# Antibody Variants Against the SH2 Domain of PLC-3

The target is the SH2 domain of *Caenorhabditis elegans* 1-phosphatidylinositol 4,5-bisphosphate phosphodiesterase gamma, PLC-3.

Target sequence: WFSATADKEKAEELLSLVPEDGAFLIRTSSTDSSVYVLSLKVDGEFWHYRLKRDGRIFVVNQKVFENLNQIVEFYANREFVRGISLRFPV

Starting antibody Fv, with heavy and light chains each numbered sequentially: VH: QVQLVQSGAEVKKPGASVKVSCKASGYTSKYDVMHWVRQAPGQGLEWMGYIIPGYGITKYNEKFRGKATMTSDTSASTAYMELSSLRSDDTAVYYCARLPWYDDDSDYWGQGTTVTVSS VL: DIVMTQSPSTLSASVGDRVTITCKASQDVFGDLAWYQQKPGKAPKLLISDTDKLQSGVPSRFSGSGSGTEFTLTISSLQPDDFATYFCQQSEFLLWTFGQGTKLEIK

The predicted pose of the binder on its target:
């Protein structure tokens, strides 16, 4: 579910291989090394959420995480957005 | 269930300092974030910053850098906010607010601590 | 820094009215938008998180919508208990910014 090299267009290409909502990946920002992007299929469309690392923590939806894997595990069975969880890693 | 109980009202003179406490009762986590918010009489809400006691991380709204100091005592489940060099325009209600780590928890706000600065 | 602008600043309405309060962000907040209700002498109460997620115990007459930089709080049928001040708040990366507030008064 992680790609250091995918941009927005590549991420959407990869997500379109999975027909279900909840297809996702996490990728690096090309412009800011402290920022990652969570790319997600929601209602058949692609959504791109910024994740910021600040020291030893990541912050998502007002919640603190220690690493990207913890974010993925937390939202695997919990709503992330609009009733959609991070179910189908690509 | 988490509850936040703040210290009582304070009346101070200009130039003094004040330390407001916020004790969390119930379950807490190393991931918990405690925010501080002030509200001057008749005014809106103004974010002052946060502390993450489990990681010793603080972040201040730039307006309050050097004015406010946030600390915590994890063994007492208590967060503190100290205001230095008090001025009359520091008169406000000061709130602590905790955001629990799990998505299905509600936010929790302390009852507020009134700080009055008058000569 | 992100600026949150609410409109109107004051809203007069009658019981049973449908009311809408808007909140505009100076930049995209990626859905990290909350609505609070505050009554005099009380701490704020969270009504809606993440643009449209109604909090437990909040009546279904409250709803939120919006995307990008523009968001709304709607009360479908105003009740006497709903006369209060309402604040929007963005919270991206735990950095809170409140709108200036909207006072909802009885007409």
């Amino acid at each position: 579910w992680f790609s250091a090299t995918a941009d927005k267009e590549k991420a959407e290409e990869l997500l379109s291989l999975v027909p279900e909502d909840g297809a996702f990946l996490i990728r690096t920002s090309s412009t800011d090394s402290s920022v990652y992007v969570l790319s997600l299929k929601v209602d058949g469309e692609f959504w791109h959420y910024r994740l910021k690392r600040d020291g030893r923590i990541f912050v998502v939806n007002q919640k603190v995480f220690e690493n990207l894997n913890q974010i993925v595990e937390f939202y695997a069975n919990r709503e992330f957005v609009r009733g959609i969880s991070l179910r189908f890693p690509v | 269930q988490v509850q936040l109980v703040q210290s009582g009202a304070e009346v101070k003179k200009p130039g003094a300092s004040v330390k407001v406490s916020c004790k969390a009762s119930g379950y807490t986590s190393k991931y918990d974030v405690m925010h501080w918010v002030r509200q001057a009489p008749g005014q809106g809400l103004e974010w002052m910053g946060y502390i993450i006691p489990g990681y010793g991380i603080t972040k201040y709204n730039e307006k309050f850098r050097g004015k406010a100091t946030m600390t915590s005592d994890t063994s007492a489940s208590t967060a503190y906010m100290e205001l230095s060099s008090l001025r009359s325009d520091d008169t406000a209600v000061y709130y602590c607010a905790r955001l629990p780590w799990y998505d299905d928890d509600s936010d929790y706000w302390g009852q507020g601590t009134t700080v009055t600065v008058s000569s | 820094d992100i600026v949150m602008t609410q409109s109107p600043s004051t809203l007069s309405a009658s019981v049973g009215d449908r009311v809408t309060i808007t909140c505009k962000a100076s930049q995209d907040v990626f859905g990290d938008l909350a609505w609070y209700q505050q009554k005099p002498g009380k701490a704020p109460k969270l009504l809606i998180s993440d643009t449209d997620k109604l909090q437990s115990g909040v009546p279904s007459r409250f709803s939120g919508s919006g995307s990008g930089t523009e968001f709304t709080l709607t009360i479908s049928s105003l009740q006497p208990d709903d006369f209060a001040t309402y604040f929007c708040q963005q919270s991206e990366f735990l950095l809170w910014t409140f709108g200036q507030g909207t006072k909802l008064e009885i007409k």

All structures and binding outcomes described here are a model's predictions, not measurements.

## Heavy CDR1 and the CDR3 loops

The first variant combines heavy Tyr31Leu, Val33Ala and Tyr102Leu, and computed binding goes down. In the starting design, heavy Tyr31 rests against target Val64 and Glu66 and hydrogen-bonds to target Gln70, while heavy Val33 and Tyr102 only graze the surface. The model cannot place the variant reliably. Losing the well-engaged Tyr31 is a plausible cause, but the substitutions cannot be separated.

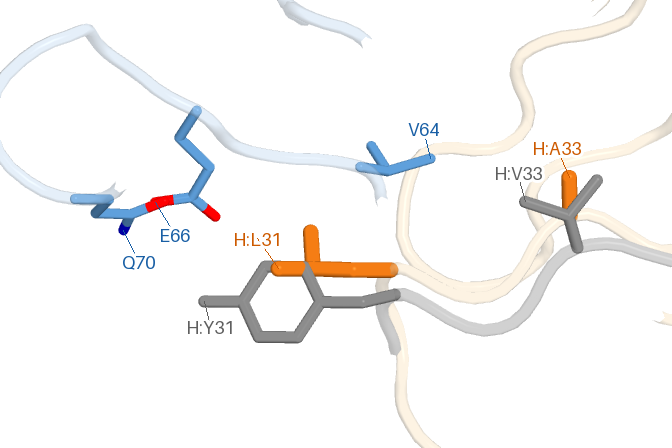
Heavy Tyr31Leu and Val33Ala are shown with old side chains in gray, new ones in orange, and target Val64, Glu66 and Gln70 in blue. Dashes in these pictures mark polar contacts in a single prediction; some don't hold up in repeat predictions, and the text doesn't count them.

With heavy Tyr31Leu and Tyr102Glu plus light Trp96Leu, the antibody is predicted to bind more weakly. Again, no dependable complex emerges. Besides removing the ring of heavy Tyr31, this variant takes away the indole through which light Trp96 hydrogen-bonds to target Gln62, a bond no leucine side chain can make. The starting design remains the parent.

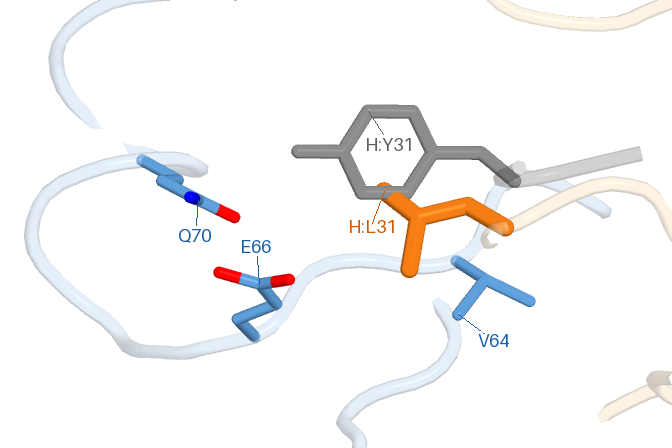
Heavy Tyr31Leu appears beside target Val64, Glu66 and Gln70.

## Light CDR1 and CDR2

Light Phe30Gln, Asp32Tyr and Asp50His together outperform the parent in silico. Light Gln30 lies against target Arg50, as the phenylalanine did. Light Tyr32 brushes target Tyr49, Arg50 and Asn61, where aspartate reached only Asn61, and light His50 comes within reach of target Tyr49 and Val81. Replacing two carboxylates with rings may suit this partly nonpolar surface, although no single substitution can claim the gain. This variant becomes the parent.

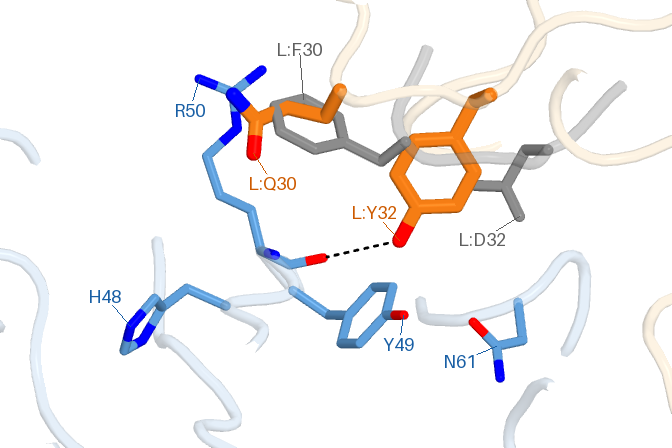
Light Phe30Gln and Asp32Tyr are drawn with target His48, Tyr49, Arg50 and Asn61.

Light Gln30Glu makes binding less likely, by the model. The residue leaves target Arg50 for a salt bridge with target Lys52, which light Glu92 also engages. Meanwhile, light Phe93 loses its hold on target Arg50 and Leu51, and light Asp52 parts from target Arg82. The new charge pairs apparently do not repay the disruption, and glutamine stays.

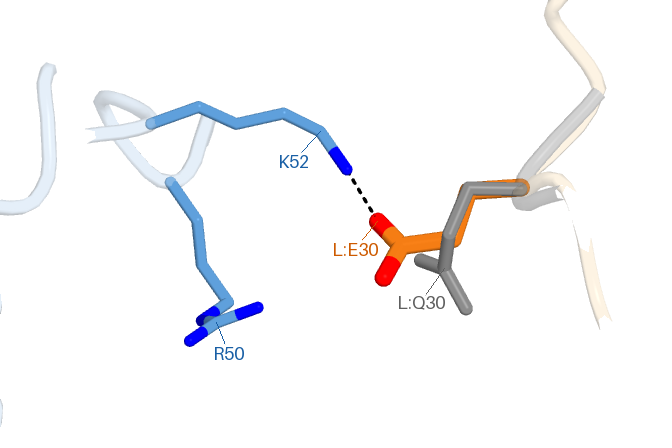
Light Gln30Glu is shown near target Arg50 and Lys52, with the parent overlaid on the new pose.

## The CDR3 loops and heavy CDR2

Light Ser91Phe leaves computed binding about the same. The serine's side-chain hydrogen bond to target Gln62 gives way to ring packing, while the backbone hydrogen bond persists. Heavy His35 also picks up a hydrogen bond to that glutamine, which may compensate for the missing hydroxyl. The substitution is not carried forward.

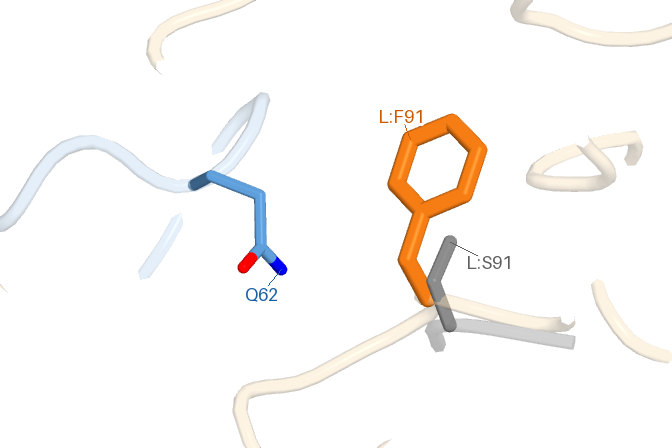
Light Ser91Phe sits next to target Gln62.

A variant carrying heavy Tyr102Trp, heavy Asp103Ser and light Phe93Glu underperforms in silico. Heavy Tyr102 lies against target Glu79, Val81 and Arg82 in the parent, whereas tryptophan merely skims target Lys63. Heavy Ser103 offers that lysine a backbone hydrogen bond in place of a salt bridge. Light Glu93 abandons the phenylalanine's contacts with target Arg50, Leu51 and Lys52, and the antibody shifts on the target. Any of these changes could contribute.

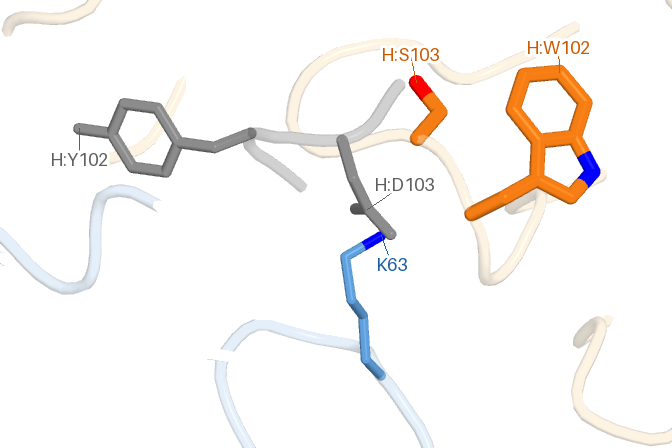
Heavy Tyr102Trp and Asp103Ser appear with target Lys63, the parent superimposed on the new pose.

On its own, light Trp96Leu sends computed binding sharply down. Tryptophan hydrogen-bonds to target Gln62, whereas leucine hardly reaches it, and heavy Tyr31 loses contacts elsewhere in the interface. Light position 96 typically lies where the two variable domains meet, so the large indole may shape the binding site as well as supply a polar contact.

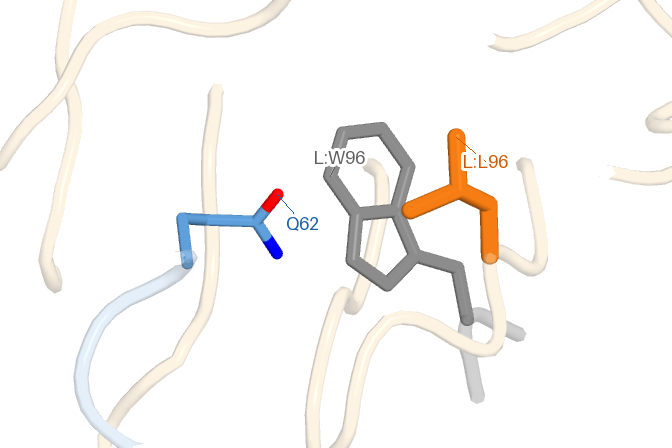
Light Trp96Leu is drawn beside target Gln62.

Pairing heavy Tyr55Glu with light Lys53Gly gives a variant predicted to bind far more weakly. Heavy Tyr55 leans on target Val64 and Glu66 and hydrogen-bonds to the latter. Glutamate gains a salt bridge to target Arg56 but places its negative charge close to that same Glu66. Repulsion and lost packing are likely explanations. Light position 53 has no lasting target contact before or after, although glycine could loosen its loop.

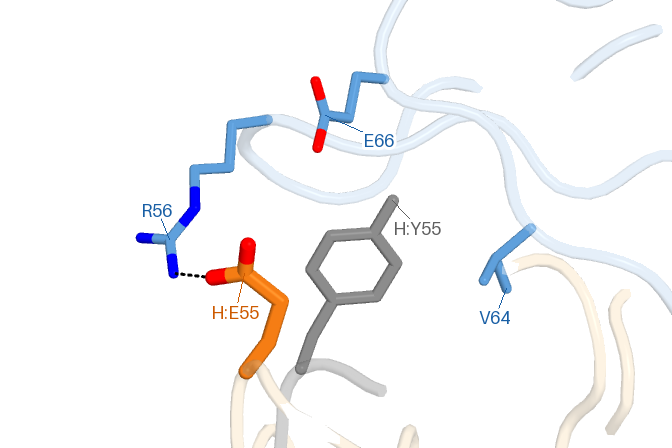
Heavy Tyr55Glu is shown among target Arg56, Val64 and Glu66.

Light Phe93Asp lowers computed binding. The phenyl ring spans target Arg50, Leu51 and Lys52, while aspartate finds no stable partner. An acid might seem a natural match for two basic residues, but arginine and lysine also have long hydrocarbon stems, and this patch appears to reward a ring that covers them.

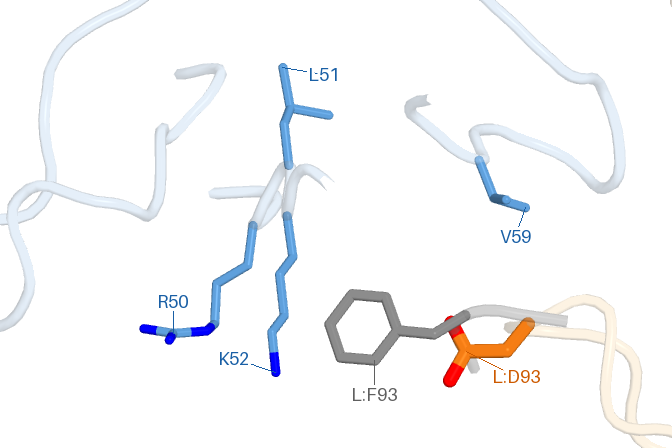
Light Phe93Asp appears with target Arg50, Leu51, Lys52 and Val59.

Heavy Ile52Leu performs on a par with the parent in silico. Both isomers touch target Val64, suggesting that the branch point matters little here. The bonds from light Trp96 to target Gln62 and from light Asp52 to target Arg82 drop out, perhaps offset by gains that include a salt bridge from heavy Lys59 to target Asp54. The parent keeps isoleucine.

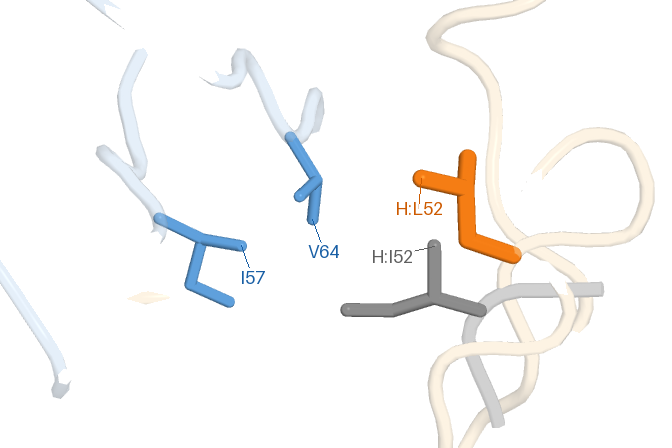
Heavy Ile52Leu lies near target Ile57 and Val64.

With heavy Tyr102Leu alone, the antibody is predicted to bind more tightly. Tyrosine's packing against target Glu79, Val81 and Arg82 is replaced by glancing contacts with target Lys63, Phe74 and Arg78, so the local contacts do not explain the gain. The effect may be indirect, since heavy Tyr31 trades some of its contacts for packing against target Val64 and Glu66 and a hydrogen bond to the latter. The same substitution appears in the first variant, showing how a combination can conceal a useful change. This variant is the new parent.

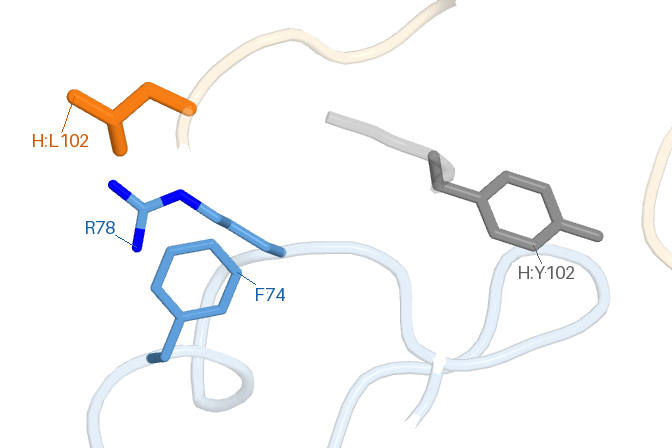
Heavy Tyr102Leu is shown with target Phe74 and Arg78, the parent overlaid on the new pose.

## The flanks of the interface

Combining heavy Tyr31Leu with light Gln30Phe and His50Asp brings computed binding down. Heavy Leu31 still meets target Val64 and Glu66 but cannot reproduce tyrosine's hydrogen bonds to target Glu66 and Gln70. Light Gln30 now contacts target Tyr49 and hydrogen-bonds to the backbone of target Arg50, while phenylalanine keeps only the packing against Arg50. Light Asp50 loses histidine's faint contacts. The missing hydrogen bonds are a reasonable, though unisolated, explanation.

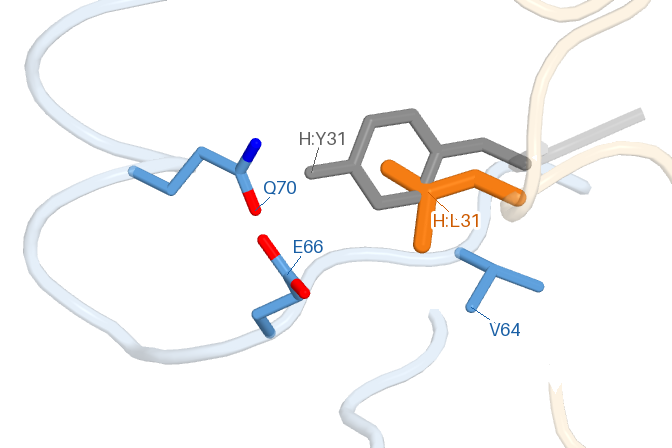
Heavy Tyr31Leu is drawn against target Val64, Glu66 and Gln70.

The light Asp52Tyr variant is less likely to bind, by the model. A salt bridge with target Arg82 becomes simple packing, and heavy Tyr31 loses its grip on target Val64 and Glu66. An acid seems the better partner for this arginine, although the heavy Ile52Leu variant sheds the same bridge without a net cost, so the wider rearrangement may matter too.

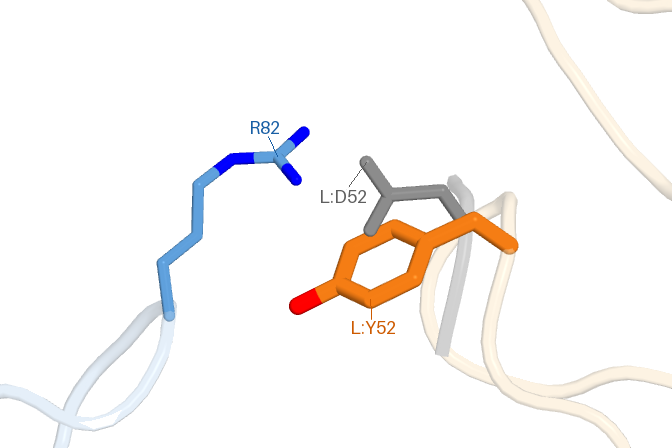
Light Asp52Tyr appears beside target Arg82.

Heavy Tyr31Thr together with light Phe93Ile underperforms by a wide margin in silico. The model settles on no trustworthy arrangement, so the new contacts are unknown. In the parent, these rings cover separate target patches, one around Val64 and Glu66 and the other from Arg50 to Lys52. Smaller, beta-branched side chains probably undermine both anchors at once.

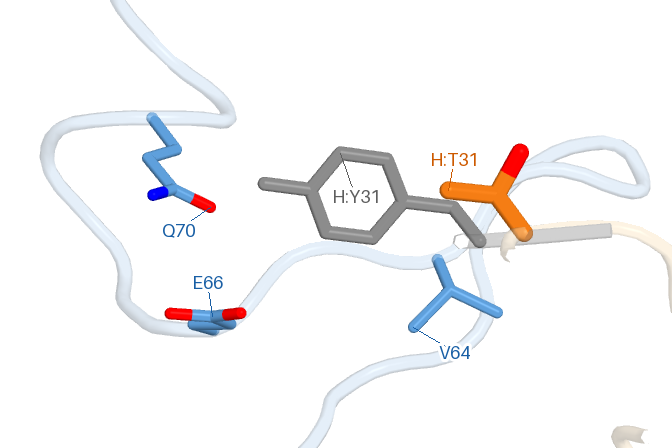
Heavy Tyr31Thr is shown with target Val64, Glu66 and Gln70.

Light Gln30Trp weakens predicted binding. Tryptophan remains against target Arg50 but gives up glutamine's hydrogen bond to that residue's backbone and its contact with target Tyr49. Since glutamate also falls short here, the position appears to prefer a neutral amide to either extra bulk or negative charge.

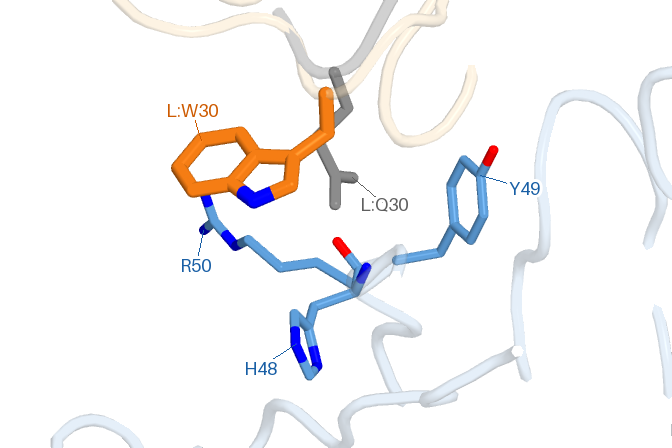
Light Gln30Trp sits alongside target His48, Tyr49 and Arg50.

## Target Gln62 and the surrounding loops

Computed binding falls with light Ser91Ala. Alanine stays against target Gln62, with a backbone hydrogen bond replacing serine's side-chain bond, while heavy Tyr31 loses contact with target Val64 and Glu66. The missing hydroxyl cannot be the whole explanation, because phenylalanine is tolerated in an earlier parent. The position may need either a polar group or enough bulk to compensate, and alanine has neither.

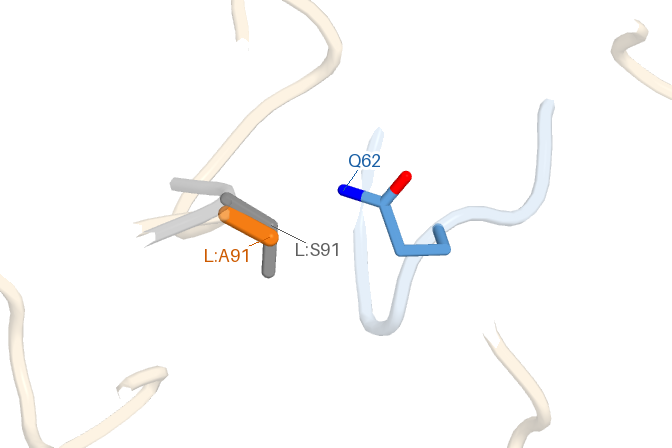
Light Ser91Ala is drawn next to target Gln62.

Heavy Leu99Lys, light Asp52Ser and light Phe93Tyr make a variant that the model finds far less likely to bind. Heavy Lys99 largely loses leucine's contact with target Gln62, and light Ser52 cannot form the salt bridge to target Arg82. Light Tyr93 leaves the phenylalanine's patch for target Tyr49 and a backbone hydrogen bond with target Asn61, and the whole antibody moves. A charge near the center of the interface may be costly, but its share is unknown.

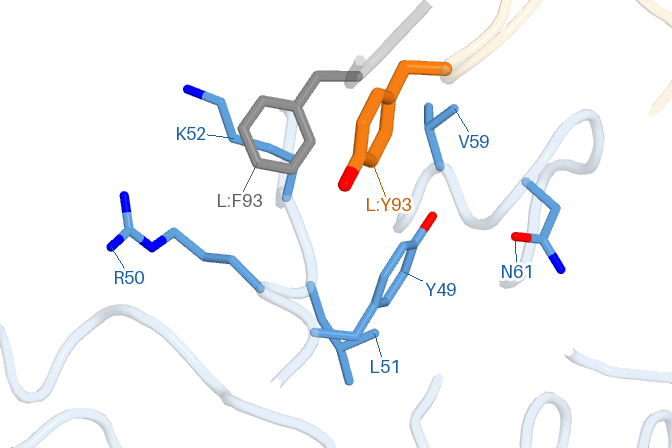
Light Phe93Tyr appears among target Tyr49, Arg50, Leu51, Lys52, Val59 and Asn61.

When heavy Tyr55Phe is paired with light Gly31Ile, computed binding goes up. Heavy Phe55 loses the hydroxyl's bond to target Glu66, yet keeps the backbone hydrogen bond to target Arg56 and the packing against target Ile57 and Glu66, now extended to target Val64. Light Ile31 reaches target Tyr49, where glycine had no lasting contact, and light Asp28 gains a salt bridge to target Arg50. Either substitution or both may be responsible, and both are kept.

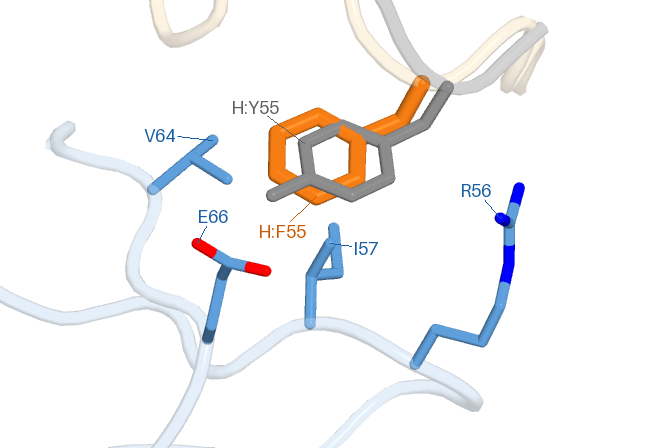
Heavy Tyr55Phe is shown with target Arg56, Ile57, Val64 and Glu66.

## The whole interface

The best design carries heavy Tyr55Phe and Tyr102Leu with light Phe30Gln, Gly31Ile, Asp32Tyr and Asp50His. It is predicted to bind far more tightly than the start, and its interface is modelled with confidence.

Final sequence: VH: QVQLVQSGAEVKKPGASVKVSCKASGYTSKYDVMHWVRQAPGQGLEWMGYIIPGFGITKYNEKFRGKATMTSDTSASTAYMELSSLRSDDTAVYYCARLPWLDDDSDYWGQGTTVTVSS VL: DIVMTQSPSTLSASVGDRVTITCKASQDVQIYLAWYQQKPGKAPKLLISHTDKLQSGVPSRFSGSGSGTEFTLTISSLQPDDFATYFCQQSEFLLWTFGQGTKLEIK

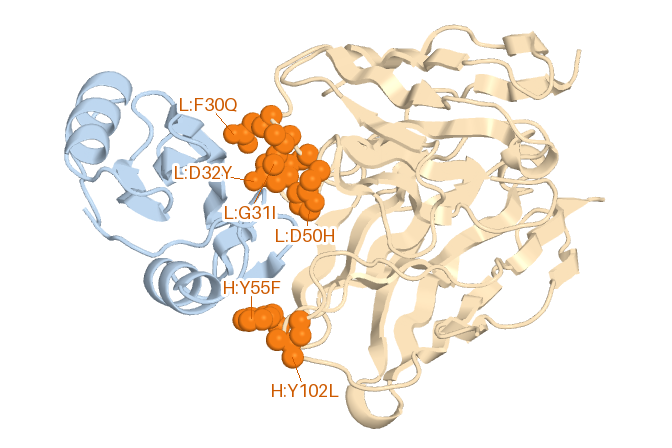
The final complex shows the target in pale blue, the antibody in pale orange, and side chains that differ from the start as orange spheres.

At the center, the predictions favor enclosing target Gln62 with light Trp96, Ser91 and Leu94 and heavy Leu99. The large indole of light Trp96 has the strongest individual support, and light position 91 accepts serine or phenylalanine better than alanine.

On either side, they favor aromatic rings: light Phe93 across target Arg50 to Lys52, and heavy Tyr31 and Phe55 around target Val64 and Glu66. Heavy Trp101 also covers target Lys63, Phe65 and Phe74, although no variant tests it. Heavy position 102 does better with leucine than with tyrosine.

Near target Tyr49, Arg50 and Asn61, the model prefers a neutral amide at light position 30, accompanied by light Ile31, Tyr32 and His50, whose support comes only from combinations. At the edge, it favors an acid at light position 52, opposite target Arg82.

The predictions discourage shrinking the aromatic anchors, placing an acid at heavy position 55 beside target Glu66, and putting acids at light positions 30 or 93 merely because basic target residues lie nearby.